The target is an Hpt domain-containing protein from Calditrichota.

Target sequence: MHDTIIDQQELMERIGGDMELLEELLELFEEDYPELLASIQHAIEIQDGESLKRSAHTLKGAVGNFAALKAHALAFELEKKGEAGDFSDASTLLTQLESAIHEFKDALKALAPSV

Starting minibinder: SEEEEEEEEEEIKRRLRREILRIIKILLEYKAYLQYEYSDDDPLFIRLEKLLRRAIELYRRAREPDADTEEILEEIRELKPAVKELIEEIERRQ

In silico complex, binder last:
């Protein structure tokens, strides 16, 4: 159970403290993640384990860009469920993942002050 | 006209920065994958770190107002095959 929203030290090390780069990576994530969440939701609805595994794996990598430990762990749980063909609690995990994504996006915006 | 040429050059610079940004994005995604599946001592992780550092430095250079677009493009041409080779090797482990 990881409650850490973002590992800030790891994030800053990965991007070399470059806040403009961080903002641009976040913009790319904002463009991409809704389709990934929709793909995960669809895979759960039709109980397609391979599709769930692949979509969750992609989203896991995407949130990993930001050292978003909580979101990463939730995406990893969905990936493992897809690999196992186990859809128990998958919808609950997806809801938690979506909430964790909003949390880390808010945390990133606090690191990049508006002005 | 000079205005049209300046707009074309800025569009080229924007496309180069975007291309580098996509390289950084994919390297970060695979870095997260390797960190959870393998150790930090793995040769693939070390190669990835070097490429990521190169890509971030190249991105910063590409943001400079006086960026040399020909130099940036040449660095992208070297970087892309190295990234592709790394990703293919990571995928072979799966």
């Amino acid at each position: 159970m990881h409650d850490t929203i973002i590992d800030q030290q790891e994030l800053m090390e990965r991007i070399g403290g470059d806040m403009e780069l961080l903002e641009e990576l976040l913009e790319l994530f904002e463009e991409d993640y809704p389709e990934l969440l929709a793909s995960i939701q669809h895979a759960i609805e039709i109980q397609d384990g391979e599709s769930l595994k692949r979509s969750a794996h992609t989203l896991k990598g995407a949130v990993g860009n930001f050292a978003a430990l909580k979101a990463h762990a939730l995406a990893f749980e969905l990936e493992k469920k897809g690999e196992a063909g186990d859809f128990s609690d998958a919808s609950t995990l997806l809801t938690q993942l979506e909430s964790a994504i909003h949390e880390f996006k808010d945390a990133l915006k606090a690191l990049a002050p508006s002005v | 006209s000079e205005e049209e040429e300046e707009e074309e050059e800025e569009e080229i610079k924007r496309r180069l920065r975007r291309e580098i940004l996509r390289i950084i994005k994919i390297l970060l995604e695979y870095k997260a994958y390797l960190q959870y599946e393998y150790s930090d001592d793995d040769p693939l992780f070390i190669r990835l770190e070097k490429l990521l550092r190169r890509a971030i430095e190249l991105y910063r250079r590409a943001r400079e107002p006086d960026a040399d677009t020909e130099e940036i493009l040449e660095e992208i041409r070297e970087l892309k095959p190295a990234v592709k080779e790394l990703i293919e090797e990571i995928e072979r482990r799966q």

Every structure and binding outcome here comes from prediction, and none has been measured.

## Mutant 1: R18M

Consider R18M, which is predicted to leave binding about where it was. R18, on the binder's first helix, forms a salt bridge with target E31, whereas methionine only grazes target L28. Nearby, binder K25 settles against target L28, while contacts with target R14, G61 and E24 weaken. The salt bridge seems dispensable in this setting, and the starting sequence remains the working design.

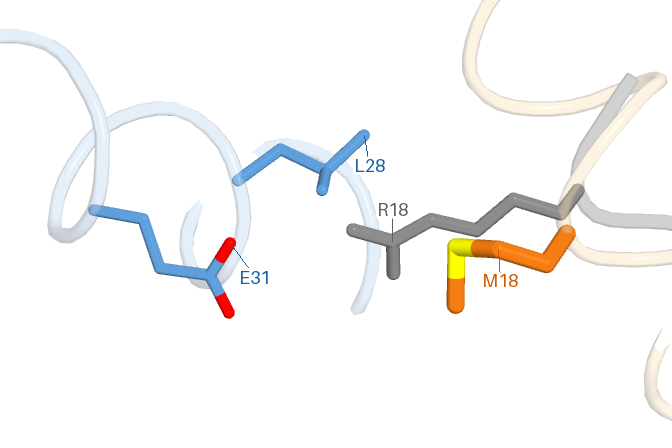
R18M beside target L28 and E31, with the old side chain in gray, the new one in orange and target residues in blue. The close-ups each come from a single predicted structure, whose polar contacts are dashed; some don't hold up in repeat predictions, and the text doesn't count them.

## Mutant 2: L21F

Consider L21F. Relative to the working design, predicted affinity is lowered. The binder's L21, also on the first helix, rests against target E24, L25 and L28. With phenylalanine there, the binder cannot be placed reliably, so we have no new contacts to inspect. The rigid ring may simply need more room than this spot offers.

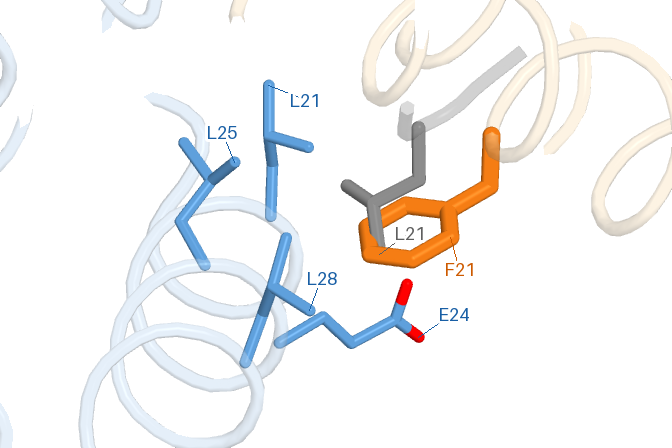
Binder mutation L21F with target L21, E24, L25 and L28.

## Mutant 3: E29P and Y59F

With E29P and Y59F in place, the modelled binder appears to match the working design. Binder E29 lies against target G61 and A62 and makes a backbone hydrogen bond to N65; proline touches G61 and N65 without that bond. On the second helix, F59 keeps tyrosine's packing against target L21 and E24, but has no hydroxyl to bond with E24. These hydrogen bonds look optional, though the mutations could be offsetting each other. Neither is kept.

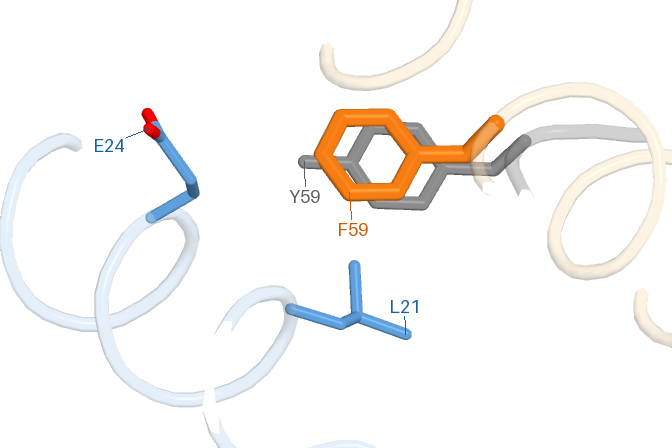
Y59F next to target L21 and E24.

## Mutant 4: K25R

Set against the working design, K25R comes out stronger in the prediction. The lysine, on the first helix, only brushes target L25, L28, D32 and N65. Arginine lies along target L28 and forms a salt bridge with D32, probably because its longer reach and broad charged tip let it do both at once. K25R joins the working design.

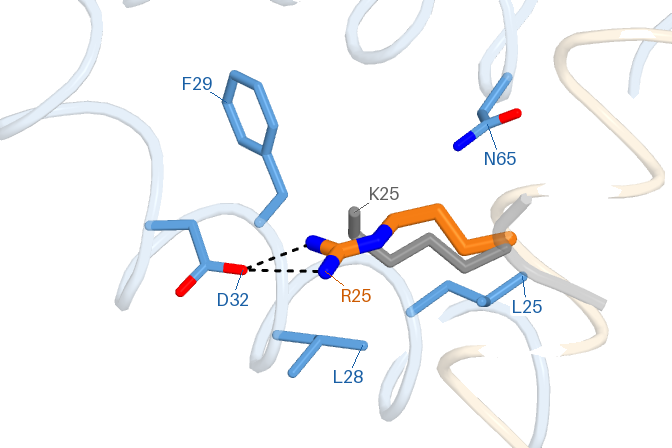
K25R among target L25, L28, F29, D32 and N65.

## Mutant 5: R25Q and R60F

The expected effect of R25Q with R60F is much weaker binding. In the working design, R25 pairs with target D32, and R60, on the second helix, pairs with target D18. The mutant has no trustworthy binding pose. Removing positive charge opposite an acidic surface is a plausible cause, but we cannot divide the blame between the mutations.

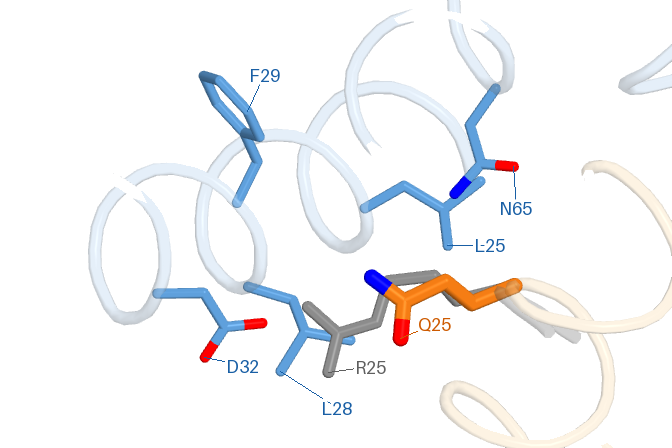
R25Q with target L25, L28, F29, D32 and N65.

## Mutant 6: R22H and R63M

Computed affinity after R22H and R63M stands far below that of the working design. R22, on the first helix, leans on target L28, while R63, on the second, forms salt bridges with target D18 and E20. Again the prediction settles on no convincing complex. Methionine is neutral and histidine mostly so, which suggests lost electrostatic attraction, although neither change is tested alone.

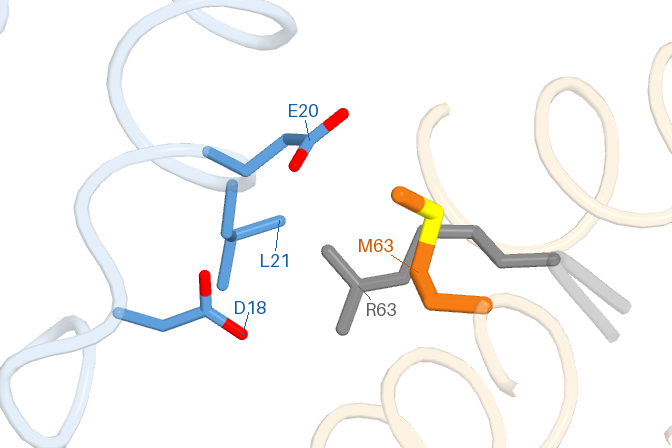
R63M near target D18, E20 and L21.

## Mutant 7: E29N and I56G

Consider E29N with I56G, a pair predicted to worsen binding. Asparagine preserves glutamate's contact with target G61 and the backbone hydrogen bond to N65. On the second helix, I56 covers target L21, while glycine makes no lasting contact. That loss, along with glycine's tendency to loosen helices, makes I56G a natural suspect, but E29N may contribute too.

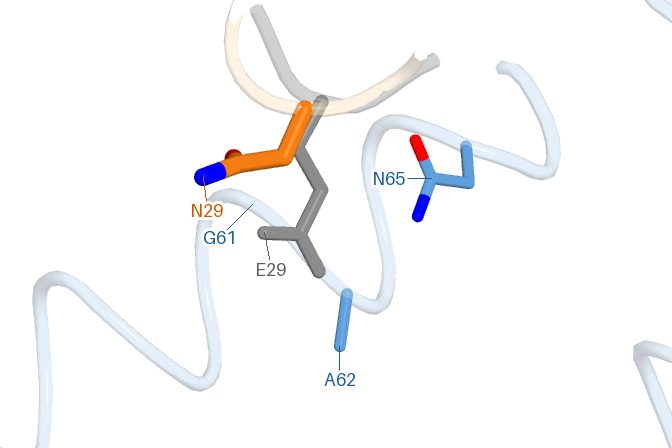
E29N alongside target G61, A62 and N65.

## Mutant 8: R25N

Consider R25N. Compared with the working design, modelled affinity drops. Asparagine still touches target L28 and picks up hydrogen bonds to N65, but the salt bridge to D32 disappears, and binder I24 comes off target L25. The new bonds apparently cannot replace a long, positively charged side chain, so arginine stays.

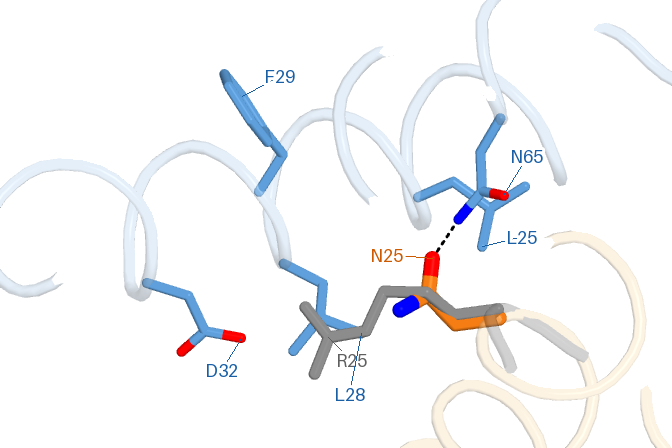
R25N amid target L25, L28, F29, D32 and N65.

## Mutant 9: I24Q

With I24Q in place, the binder is predicted to underperform the working design. I24, on the first helix, makes a hydrophobic contact with target L25, while glutamine merely skims target L21. The losses spread: binder L28, I56 and Y59 stop packing against target R14, L21 and E24, respectively. The nonpolar isoleucine may help seat both helices, and it is retained.

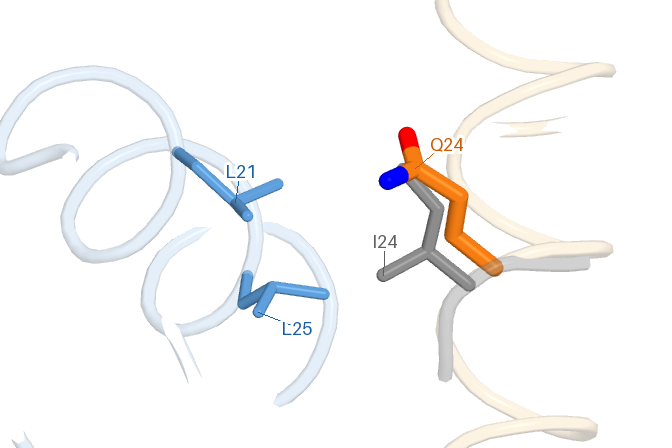
I24Q with target L21 and L25.

## Mutant 10: E29D

E29D versus the working design: weaker predicted binding. Aspartate keeps the charge but is one carbon shorter. It stays against target G61 and hydrogen-bonds to that residue's backbone, while the backbone bond to target N65 goes. The proline mutant lost that bond with no net penalty, so the contacts do not fully explain this result.

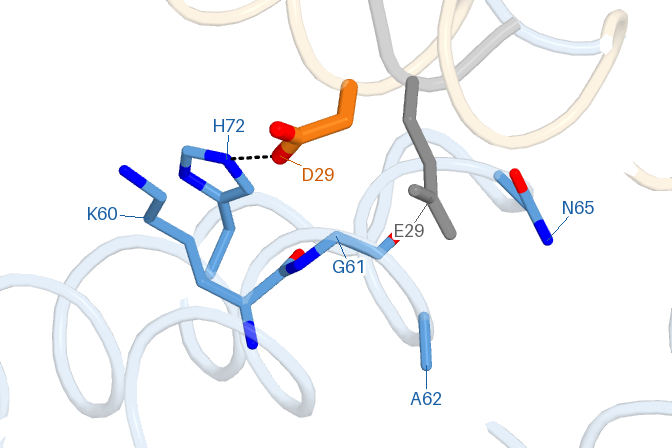
E29D with target K60, G61, A62, N65 and H72.

## Mutant 11: R22K and I56H

The predicted effect of R22K with I56H is that binding gets much stronger. K22 rests on target L28 just as arginine did. H56 keeps isoleucine's contact with target L21 and adds packing and a hydrogen bond with D18. Elsewhere, binder L28 gains a backbone hydrogen bond to target R14, and binder I24 leaves target L25.

Histidine offers a flat ring with polar nitrogens, which may suit a spot where a leucine adjoins an acid. Still, the gain belongs to the pair, and both mutations enter the working design.

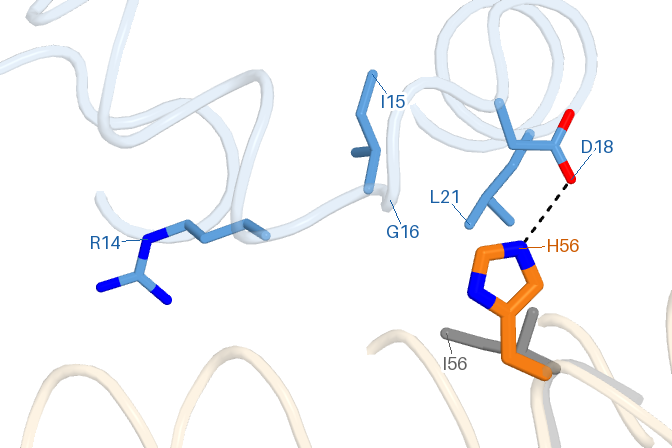
I56H among target R14, I15, G16, D18 and L21.

## Mutant 12: Y36R and Y59F

Modelled affinity after Y36R and Y59F stands above that of the working design. Position 36, on the first helix, has no persistent contact with the target before or after. F59 again stays against target L21 and E24 while giving up the hydrogen bond, and binder R18 gains packing on target L28. These contacts offer little explanation, though extra positive charge could help at a distance. Both mutations are carried forward.

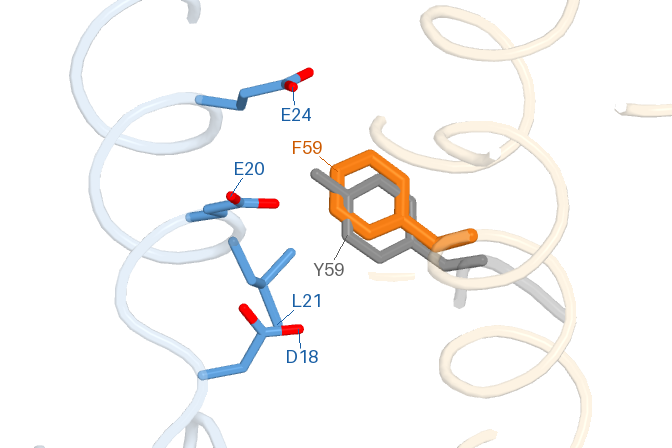
Y59F beside target D18, E20, L21 and E24.

## Mutant 13: L28E and R60H

Consider L28E with R60H, which is expected to worsen binding sharply. The binder's L28, on the first helix, lies against target R14, and glutamate turns that contact into a salt bridge. R60 by now only grazes target D18, and histidine holds no stable contact. Meanwhile, binder L21 and I24 lose their hold on target L28 and L21, respectively, and binder E29 loses its backbone bond to N65. The new salt bridge probably cannot repay the lost packing, and both mutations make the binder more negative against an acidic partner.

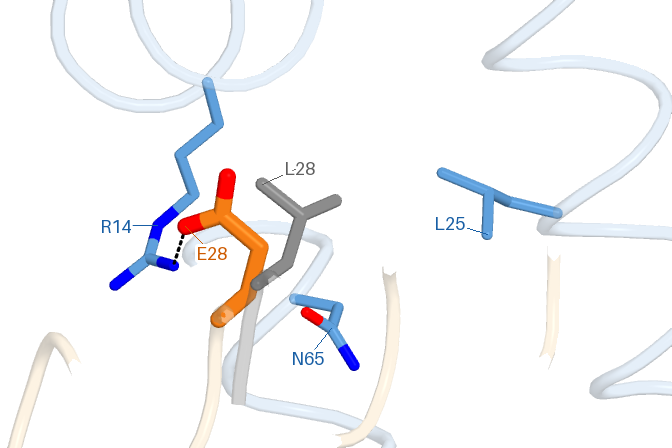
Binder mutation L28E with target R14, L25 and N65.

## Mutant 14: L21A and E29L

Consider L21A with E29L. Relative to the working design, computed affinity is raised. Alanine only brushes target E24, L25 and L28, where leucine used to pack. L29 keeps the contact with target G61 but drops the backbone bond to N65. Contacts on the second helix shift too: H56 trades target D18 and L21 for I15, and F59 adds D18 and E20.

A smaller residue at 21 may let the helices settle differently, and leucine at 29 removes a negative charge. Either could matter, and both join the working design.

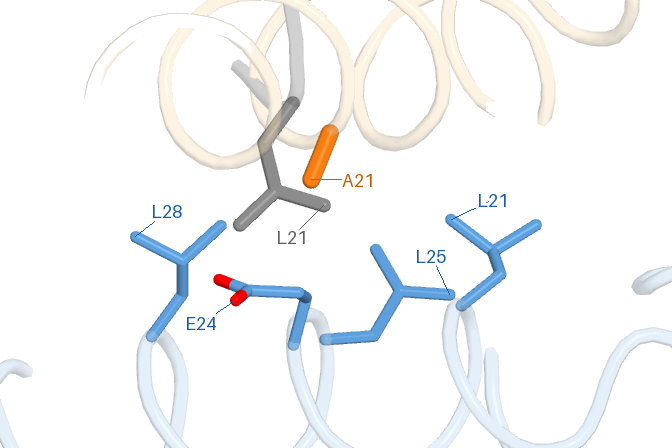
Binder mutation L21A facing target L21, E24, L25 and L28.

## Mutant 15: R18W and R25M

With R18W and R25M in place, the modelled binder falls far short of the working design. Both arginines lie against target L28, with R18 bridging to E31 and R25 to D32. The mutant docks differently: W18 touches target L28 and hydrogen-bonds to D32, while M25 sits on target L25 and N65. Since losing the charge at 18 was tolerated earlier, the trouble may lie with losing R25, fitting in a bulky tryptophan, or both.

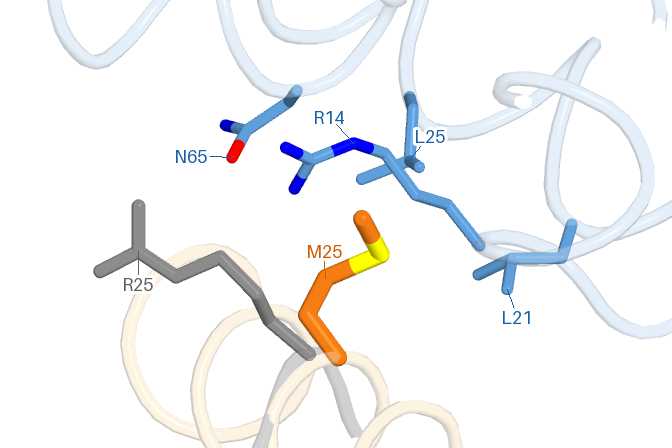
R25M with target R14, L21, L25 and N65, the old binder overlaid on the new pose.

## Mutant 16: R63K

Against the working design, R63K is predicted to be roughly equivalent. Lysine reproduces arginine's salt bridges to target D18 and E20 and its packing on E20, while binder L29 picks up contact with target N65. Positive charge seems to matter more here than the shape of the group carrying it. The working design keeps R63.

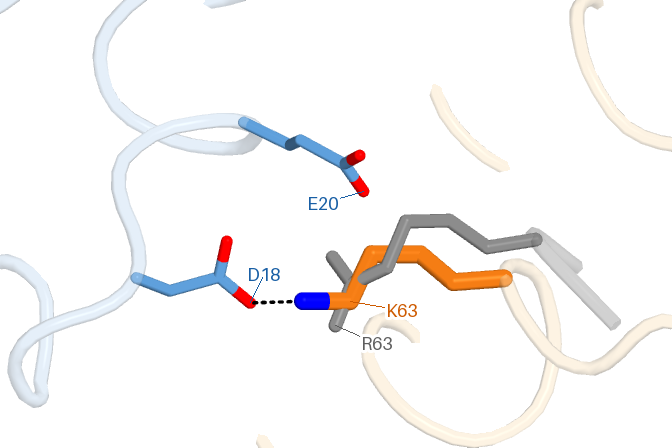
R63K next to target D18 and E20.

## What the target wants

The best design is mutant 14, which carries L21A, R22K, K25R, E29L, Y36R, I56H and Y59F. It is predicted to bind far better than the start, through a confidently modelled interface.

Final sequence: SEEEEEEEEEEIKRRLRREIAKIIRILLLYKAYLQREYSDDDPLFIRLEKLLRRAHELFRRAREPDADTEEILEEIRELKPAVKELIEEIERRQ

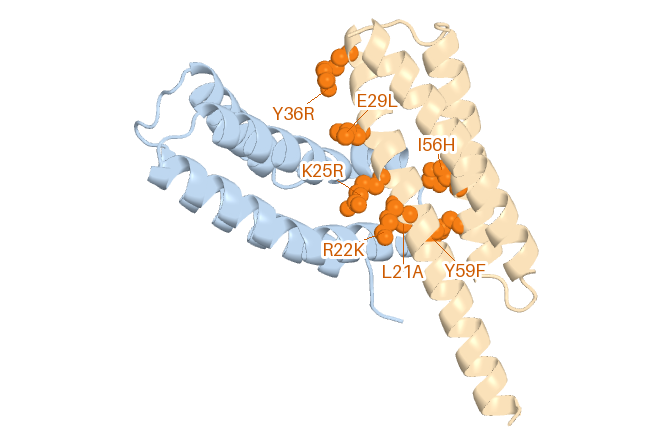
The final complex, with the target in pale blue, the binder in pale orange and side chains that differ from the start as orange spheres.

The predictions favor a binder that covers the target's L21 and L28 and meets the surrounding acids with long, positive side chains. The clearest case is arginine at binder position 25, which reaches target D32. At 63, either arginine or lysine pairs with target D18 and E20. Binder R18 and K22 add cover over target L28, although R18's salt bridge to E31 looks less important.

Elsewhere, the favored contacts are mostly nonpolar: binder I24 on target L21, binder L28 on target R14, binder L29 on target G61, and the ring of F59 across target D18, E20, L21 and E24. Histidine at 56, which ends up against target I15, and a small residue at 21 also belong to the best design. Support for the choices at 21, 29, 56 and 59 comes only from paired mutations.

The predictions argue against a bulky ring at binder position 21, glutamine at 24, a neutral residue at 25 and aspartate at 29. Paired mutations also warn against an acid at 28, glycine at 56 and stripping away several positive charges at once. A new hydrogen bond or salt bridge looks like a poor trade when it costs packing across the rest of the interface.